Reading the interface of a three-helix minibinder

The starting design is a 70-residue minibinder that meets its target mainly through its first and third helices. The target is the organic hydroperoxide resistance transcriptional regulator from Burkholderiales. All structures and binding outcomes here come from computation, not measurement.

Target sequence: MLEAELRRLAAFRVALRQFEFFSEQVSGKLGLTSQQYQALLVTLGDEGAVPFTLKVLAQKLNIKHNSAVGLVDRIEQLGLVVRRSCEDDRRSVRVELTARGKMVLNQLAIQHRRELHRVAPEFGRYFRHFARTVDETEWREPPRRGRKPAA

Starting design: MKTEQEKKDAELIRILVEIFDKIEELKKSTDKEKVKKEIEKLAKILLAIIRATNNPTILKFAILFLQMAM

A model of the two together, with the target as the first chain:
């Protein structure tokens, strides 16, 4: 593994953190956390082919299931989503945007899109470089137990 | 073996590059109805990628690009 590749990954993660800070600021002006905004975003476009359950939401936000339950409780209290039972599996809970949820999501999405448009060349350069390095499997296998590769 | 999952992840990354480039291209177009239709198609593909992958890096890129498409 090349040290330069690790530095590029770290720089990209720092840039993502800076964008996340922006997201927290603009979402906060509407009384939301950035994570609440992201939950609304990934809930968008449920076409019914693959139900968007609490389990799926937790996976996509990279949070524990109990955290996803609490997150959905809060945005449901705000009137932004509703829970629905799945007809073919009543143990599964589907999360759906309300009309107000779609309106809030659209307002935040415009602000996020404008910021991403402003910084897109920087993200594009990092992303394309990172994509080229994915041709090797090292990108997915970071840990090495008890052995150091020849270098 | 494990290379099968790595090949799928690499393919998803290549698709994400194409989506990113398409989003950037569409921002320059003056045909608002065509742009809206193409962006909706890209958003659906991004949501499908988000649902299909467990790779946290691919998830981060797909969510980022979904925000660009909205």
């Amino acid at each position: 593994m090349l040290e330069a590749e690790l530095r590029r990954l770290a720089a990209f993660r720092v840039a993502l953190r800076q964008f996340e800070f922006f997201s927290e600021q603009v979402s906060g002006k509407l009384g939301l956390t950035s994570q609440q905004y992201q939950a609304l975003l990934v809930t968008l476009g449920d076409e019914g082919a693959v139900p968007f359950t609490l389990k799926v939401l937790a996976q996509k936000l990279n949070i524990k299931h109990n955290s996803a339950v609490g997150l959905v409780d809060r945005i449901e209290q705000l009137g932004l989503v509703v829970r629905r039972s799945c007809e073919d599996d009543r143990r599964s809970v589907r999360v759906e945007l309300t009309a107000r949820g779609k309106m809030v999501l659209n307002q935040l999405a415009i602000q996020h899109r404008r910021e991403l448009h402003r910084v897109a060349p920087e993200f594009g350069r990092y992303f394309r470089h990172f994509a080229r390095t994915v041709d090797e499997t090292e990108w997915r296998e970071p840990p090495r137990r008890g052995r150091k590769p020849a270098a | 073996m494990k290379t099968e999952q790595e090949k799928k992840d690499a393919e998803l990354i290549r698709i994400l590059v194409e989506i990113f480039d398409k989003i950037e291209e569409l921002k320059k177009s003056t045909d608002k109805e065509k742009v809206k239709k193409e962006i909706e198609k890209l958003a659906k593909i991004l949501l499908a990628i988000i649902r299909a992958t467990n790779n946290p890096t691919i998830l981060k890129f797909a969510i980022l690009f979904l925000q660009m498409a909205m």

Binder helix 1 lies along the target helix bearing F127, R128 and A131. Helix 3 runs across a largely hydrophobic surface, from the target's F12 and F130 to its Y37 and L41. The end of helix 2 and the following loop form backbone hydrogen bonds with target K60. Substitutions always refer to the binder, and each step starts from the current lead, the best design so far.

The first step is I39Y/I63M. I39, in helix 2, has no steady target contact, while I63, in helix 3, rests on target V42. With these substitutions, predicted association improves, and the variant becomes the current lead. Y39 only grazes the target's R113 and H117, but M63 reaches Q38 and L41 as well as V42. A longer, flexible side chain may cover this patch better, though the two changes cannot be separated.

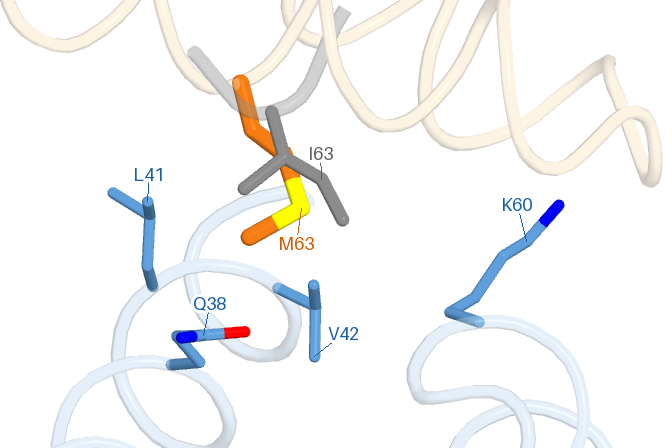
I63M beside target Q38, L41, V42 and K60, with the old side chain gray, the new one orange and target residues blue. In every panel, a dashed line is a polar contact in that particular model; the description keeps to bonds found in a majority of the models.

Next comes F20W/F61Y/M63I. F20 in helix 1 touches target G124, F61 in helix 3 sits among the target's F12, Y126 and F127, and M63 covers the V42 patch. Set against the current lead, the variant's predicted binding is far inferior. W20 still meets G124, but Y61 keeps only F127 and I63 only V42. The added hydroxyl at 61 may suit its nonpolar surroundings poorly, and the shorter reach at 63 could add to the loss.

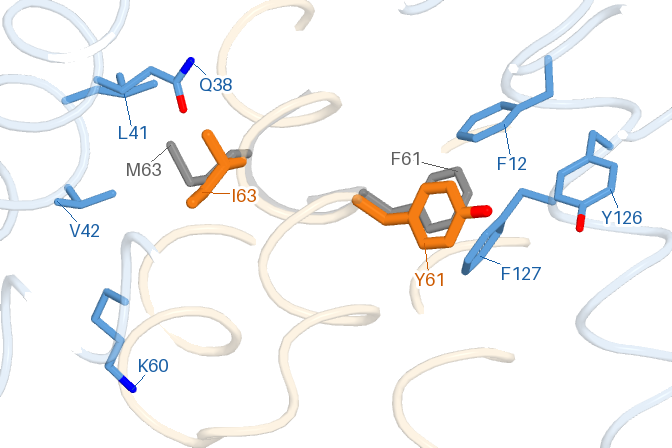
F61Y and M63I with target F12, L41, V42, Y126 and F127.

The binder is now changed by Q5E/I13T/T57M. In helix 1, Q5 makes no lasting contact and I13 touches the target's A131 and V134; T57, in helix 3, touches target F130. What follows for modelled binding is enhancement, so these substitutions are carried forward. E5 stays free and T13 keeps A131, while M57 spreads over F12, Y126 and F130. Methionine plausibly fits this aromatic cluster better than a short, polar threonine.

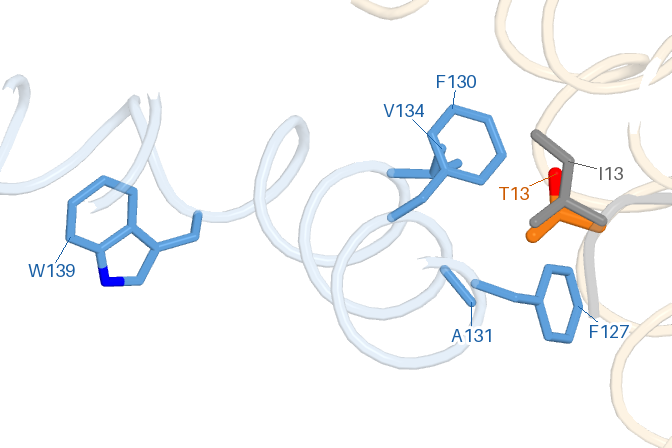
I13T near target F127, F130, A131, V134 and W139.

In T13Y/L16M/M68Q, the old residues are T13 on target A131, L16 on target F127, and M68, which lies against the target's L116 and H117 and makes a backbone hydrogen bond to H117. Predicted binding is much weaker than that of the current lead. Y13 adds F127 and F130, M16 keeps F127, and Q68 loses H117. Binder F20 also leaves F127, so the bulky tyrosine may be crowding its neighbours, while glutamine offers L116 a less hydrophobic partner.

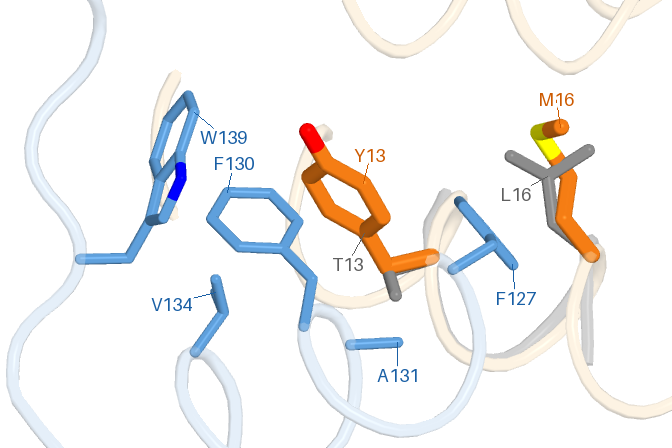
T13Y and L16M with target F127, F130, A131, V134 and W139.

E6Q/E18K alters two helix 1 glutamates that have no steady partner on the target. Predicted association seems to hold, and the current lead stays. Neither new residue finds a partner, which probably explains why even a charge reversal matters so little.

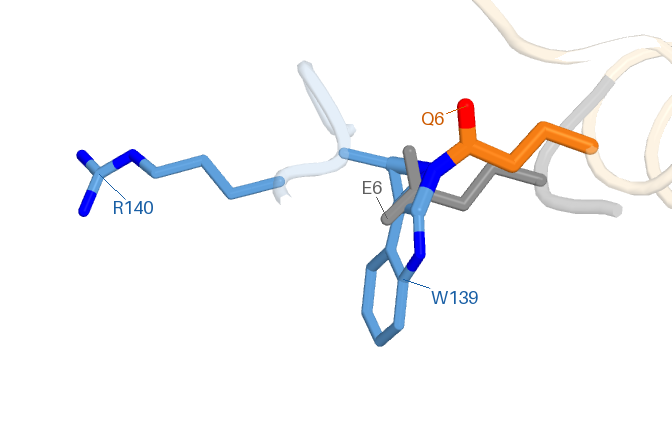
E6Q near target W139 and R140.

The following step is L12H/N55H/K60T. L12 in helix 1 and N55 in the loop before helix 3 make no regular contact, while the binder's K60 lies on the target's F12 and L16. Against the current lead, computed binding is superior, and this variant takes over. H12 remains unengaged, H55 settles on target F130, and T60 keeps target L16. Binder K2 now also reaches target W139. Adding a ring beside F130 and removing a charge from a hydrophobic patch could both help.

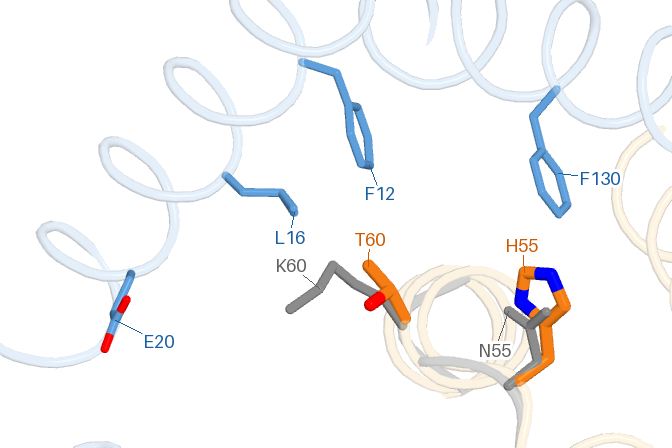
K60T and N55H with target F12, L16, E20 and F130.

Consider E6H/F65L/Q67E. E6 is free, and in helix 3 F65 leans on target F127. Q67 sits among the target's F19, Y37, L41 and L116, hydrogen bonding to Y37. The predicted consequence is severe impairment. H6 touches nothing steadily and L65 loses F127. E67 keeps the glutamine's contacts and adds H112, but it places a charge in a mostly nonpolar site, a likely cost on top of the lost aromatic contact.

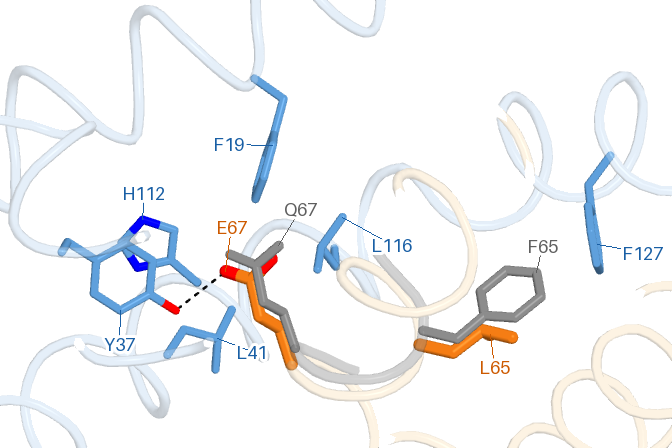
Q67E and F65L with target F19, Y37, L41, H112, L116 and F127.

K2L/I50L/L66K replaces K2, near the binder's N terminus, which lies on the target's E138 and W139; I50, which makes a backbone hydrogen bond to target K60; and L66, which covers target L41. Binding is expected to be far weaker than the current lead's. The model cannot place this variant reliably, so no new contacts can be read. A charged lysine facing the hydrophobic L41 is a reasonable suspect.

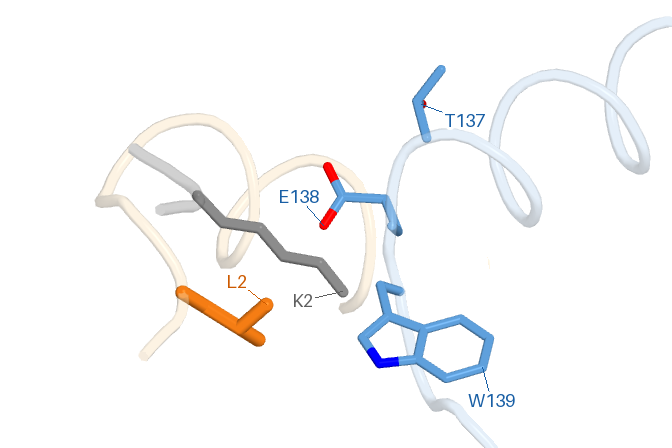
K2L, laid onto the earlier design's pose, with target T137, E138 and W139.

Now take R51N/I58V/Q67R. R51, in helix 2, forms a salt bridge with target D46, rests on F52 and makes a backbone hydrogen bond to target K60. I58 touches target F130, and Q67 bonds to target Y37. Predicted association deteriorates sharply. V58 keeps F130, but N51 merely brushes K60, and R67 loses L116 and the Y37 bond. Asparagine is short and uncharged, so it cannot replace the salt bridge, and arginine is probably awkward in the glutamine's nonpolar site.

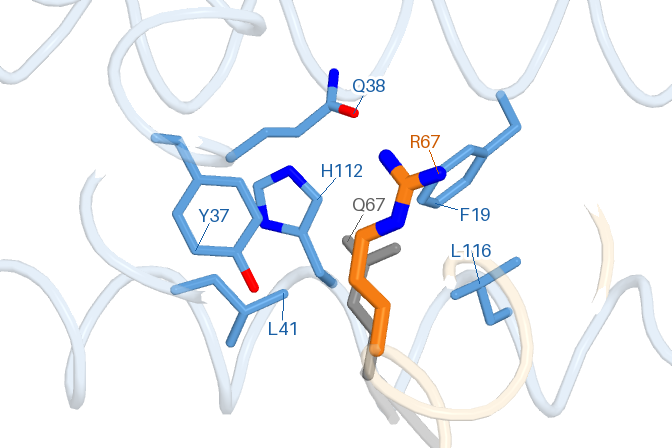
Q67R among target F19, Y37, Q38, L41, H112 and L116.

A10L/I50L/F61A involves A10, which grazes target V134, I50 beside target K60, and F61, now surrounded by the target's F12, Y126, F127 and F130. Compared with the current lead, modelled binding is greatly inferior. L10 gains D135 and W139, and L50 adds V42, but A61 retains only F127. Removing the ring presumably leaves a hollow that the gains elsewhere cannot offset.

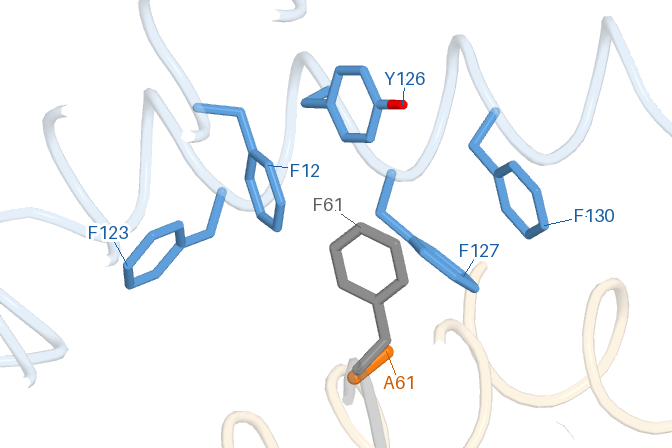
F61A with target F12, F123, Y126, F127 and F130.

The binder is next changed by M63L/F65L, where M63 rests on target V42 and F65 on target F127. What follows is a predicted impairment. L63 touches both L41 and V42, while L65 again fails to reach F127. That repeated loss suggests leucine is too short here, although the change at 63 may contribute.

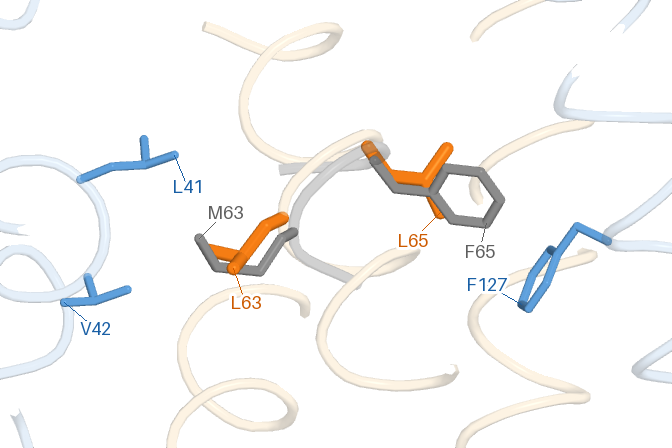
M63L and F65L with target L41, V42 and F127.

E6Q/F61L pairs the unengaged E6 with F61 in the target's aromatic cluster. Computed binding is much weaker than that of the current lead. Q6 stays free, and L61 keeps F12, F127 and F130 but loses Y126. Because E6Q was tolerated earlier, F61L is the probable cause. Hydrophobicity alone seems insufficient at a site that suits a flat ring.

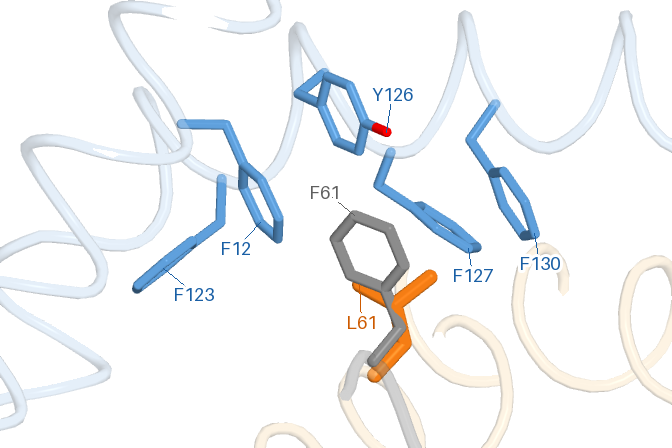
F61L with target F12, F123, Y126, F127 and F130.

K2L/D21N/R51H changes K2, on the target's E138 and W139, along with D21 and R51, which form salt bridges with the target's R128 and D46 respectively. Predicted association deteriorates greatly, and no dependable bound arrangement emerges. Asparagine is neutral and histidine mostly so, making the loss of both charge pairs a plausible explanation.

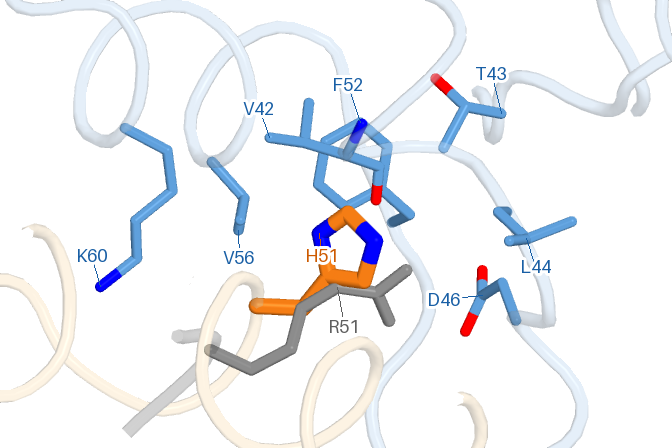
R51H, laid onto the earlier design's pose, with target V42, D46, F52 and K60.

In A10I/Y39N/M57L, A10 grazes target V134, Y39 skims the target's R113 and H117, and M57 lies on its F12 and F130. Predicted binding is indistinguishable from that of the current lead, which is retained. I10 sits more firmly on V134, N39 has no steady contact, and L57 keeps F130 alone. These positions may be forgiving, or small gains and losses may cancel.

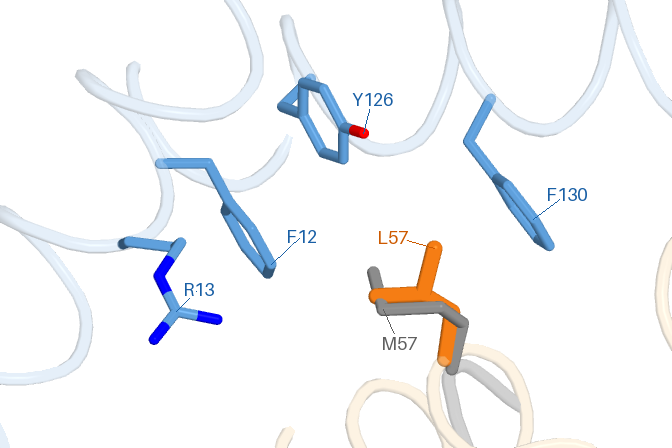
M57L with target F12, R13, Y126 and F130.

Another step is I50L/L64I/M68Q. I50 adjoins target K60, L64 nestles among the target's L16, F19, L116 and F123, and M68 meets its L116 and H117. The modelled result is impaired binding. L50 again adds V42, but I64 loses L16 and F19, and Q68 only brushes R113 and L116. Isoleucine branches close to the backbone and may fill the leucine's site poorly, while glutamine again gives up H117.

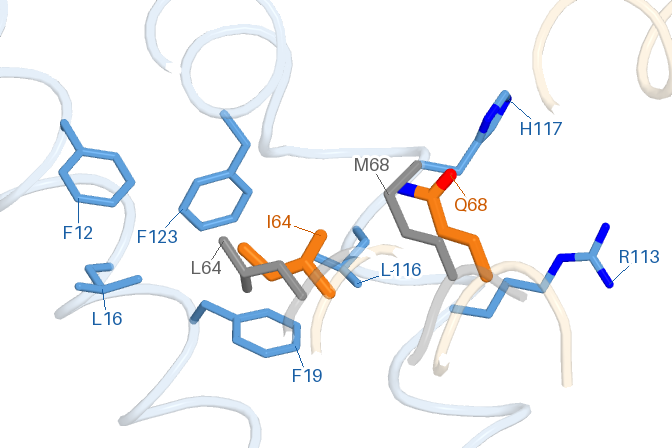
L64I and M68Q with target L16, F19, R113, L116, H117 and F123.

R51T/F65K/Q67E replaces the binder residues that pair with target D46, lean on target F127 and bond to target Y37. Expected binding is far weaker than the current lead's, and the variant's position on the target is too uncertain to yield contacts. It removes a salt bridge and brings charges to hydrophobic surfaces, any of which could be responsible.

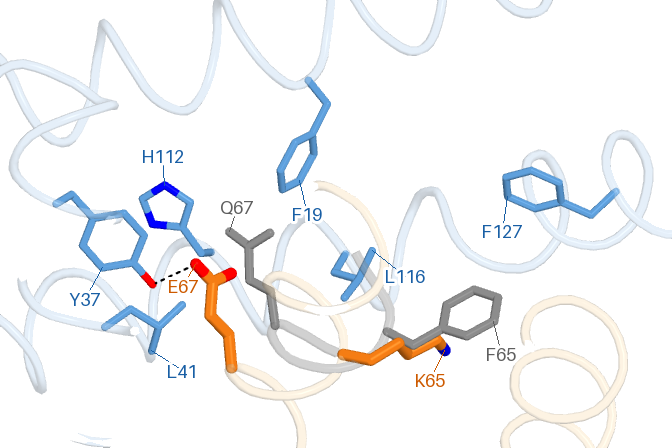
Q67E and F65K with target F19, Y37, L41, H112, L116 and F127.

K2L/E6Q/A10I concerns the binder's N-terminal end, where K2 lies on the target's E138 and W139, E6 is free and A10 grazes target V134. Predicted association holds, and the current lead stays. L2 keeps E138, Q6 skims P142, and I10 lightly meets V134 and D135. This edge seems permissive, which suggests that the earlier large losses involving K2L came from the accompanying substitutions.

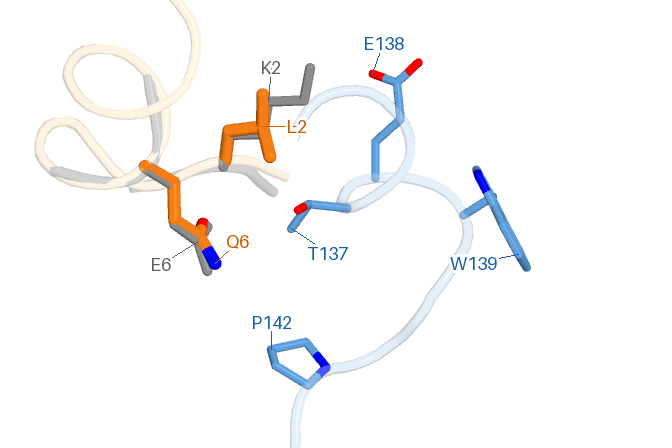
K2L and E6Q with target T137, E138, W139 and P142.

K7R/K27Y/Q67F changes the unengaged K7, K27 on target H117, and Q67 with its bond to target Y37. Set against the current lead, predicted binding is far inferior. R7 stays free and Y27 keeps H117. F67 touches Y37, L41, H112 and L116 but loses F19 and the hydrogen bond, and binder M68 loses its bond to H117. The site at 67 may need a neutral polar group as well as a close fit.

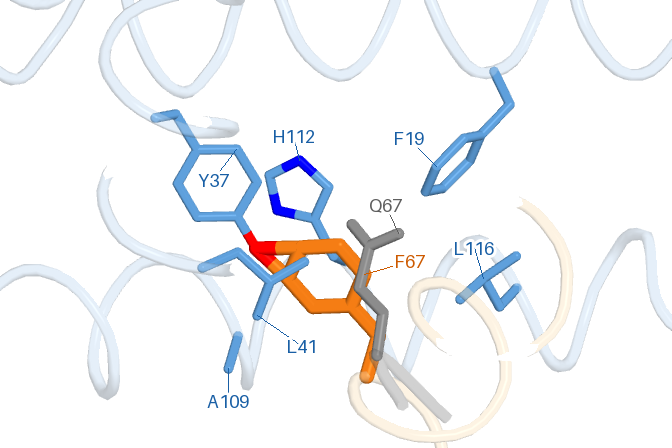
Q67F among target F19, Y37, L41, A109, H112 and L116.

The best design overall is the one from the sixth step, carrying Q5E/L12H/I13T/I39Y/N55H/T57M/K60T/I63M. It is predicted to bind far better than the starting design, with a confidently modelled interface.

Final design: MKTEEEKKDAEHTRILVEIFDKIEELKKSTDKEKVKKEYEKLAKILLAIIRATNHPMILTFAMLFLQMAM

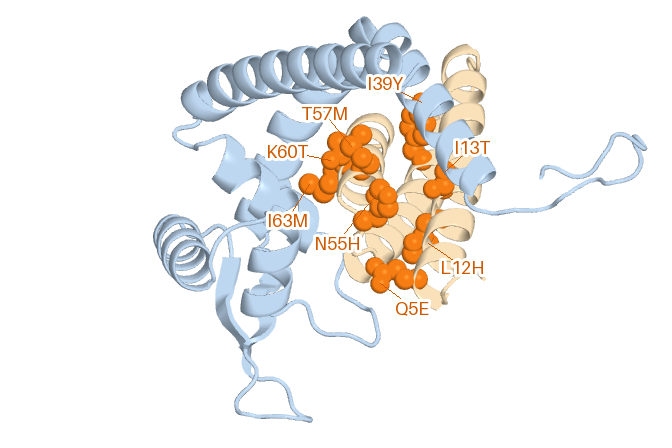
The whole final complex, with the target pale blue, the binder pale orange and side chains that differ from the start as orange spheres.

For this target, the predictions favor a hydrophobic face on binder helix 3. The clearest preference is phenylalanine at 61, among the target's F12, Y126, F127 and F130; variants with tyrosine, leucine or alanine there all fare much worse. Around it, the favored design has F65 on target F127, L64 by target F19 and L116, L66 on target L41, and methionines at 57, 63 and 68. It also has a ring at 55 beside target F130 and small, uncharged residues at 13 and 60.

The favored polar anchors are binder Q67, hydrogen bonded to target Y37, and binder R51 and D21, paired with the target's D46 and R128. Binder positions 2, 6, 10, 18 and 39 appear more tolerant. Since substitutions came in groups, most single-position preferences remain inferences. Taken together, the predictions argue against shrinking the aromatic residues at 61 and 65, putting charge at 65, 66 or 67, or giving up the Y37 bond or the salt bridges.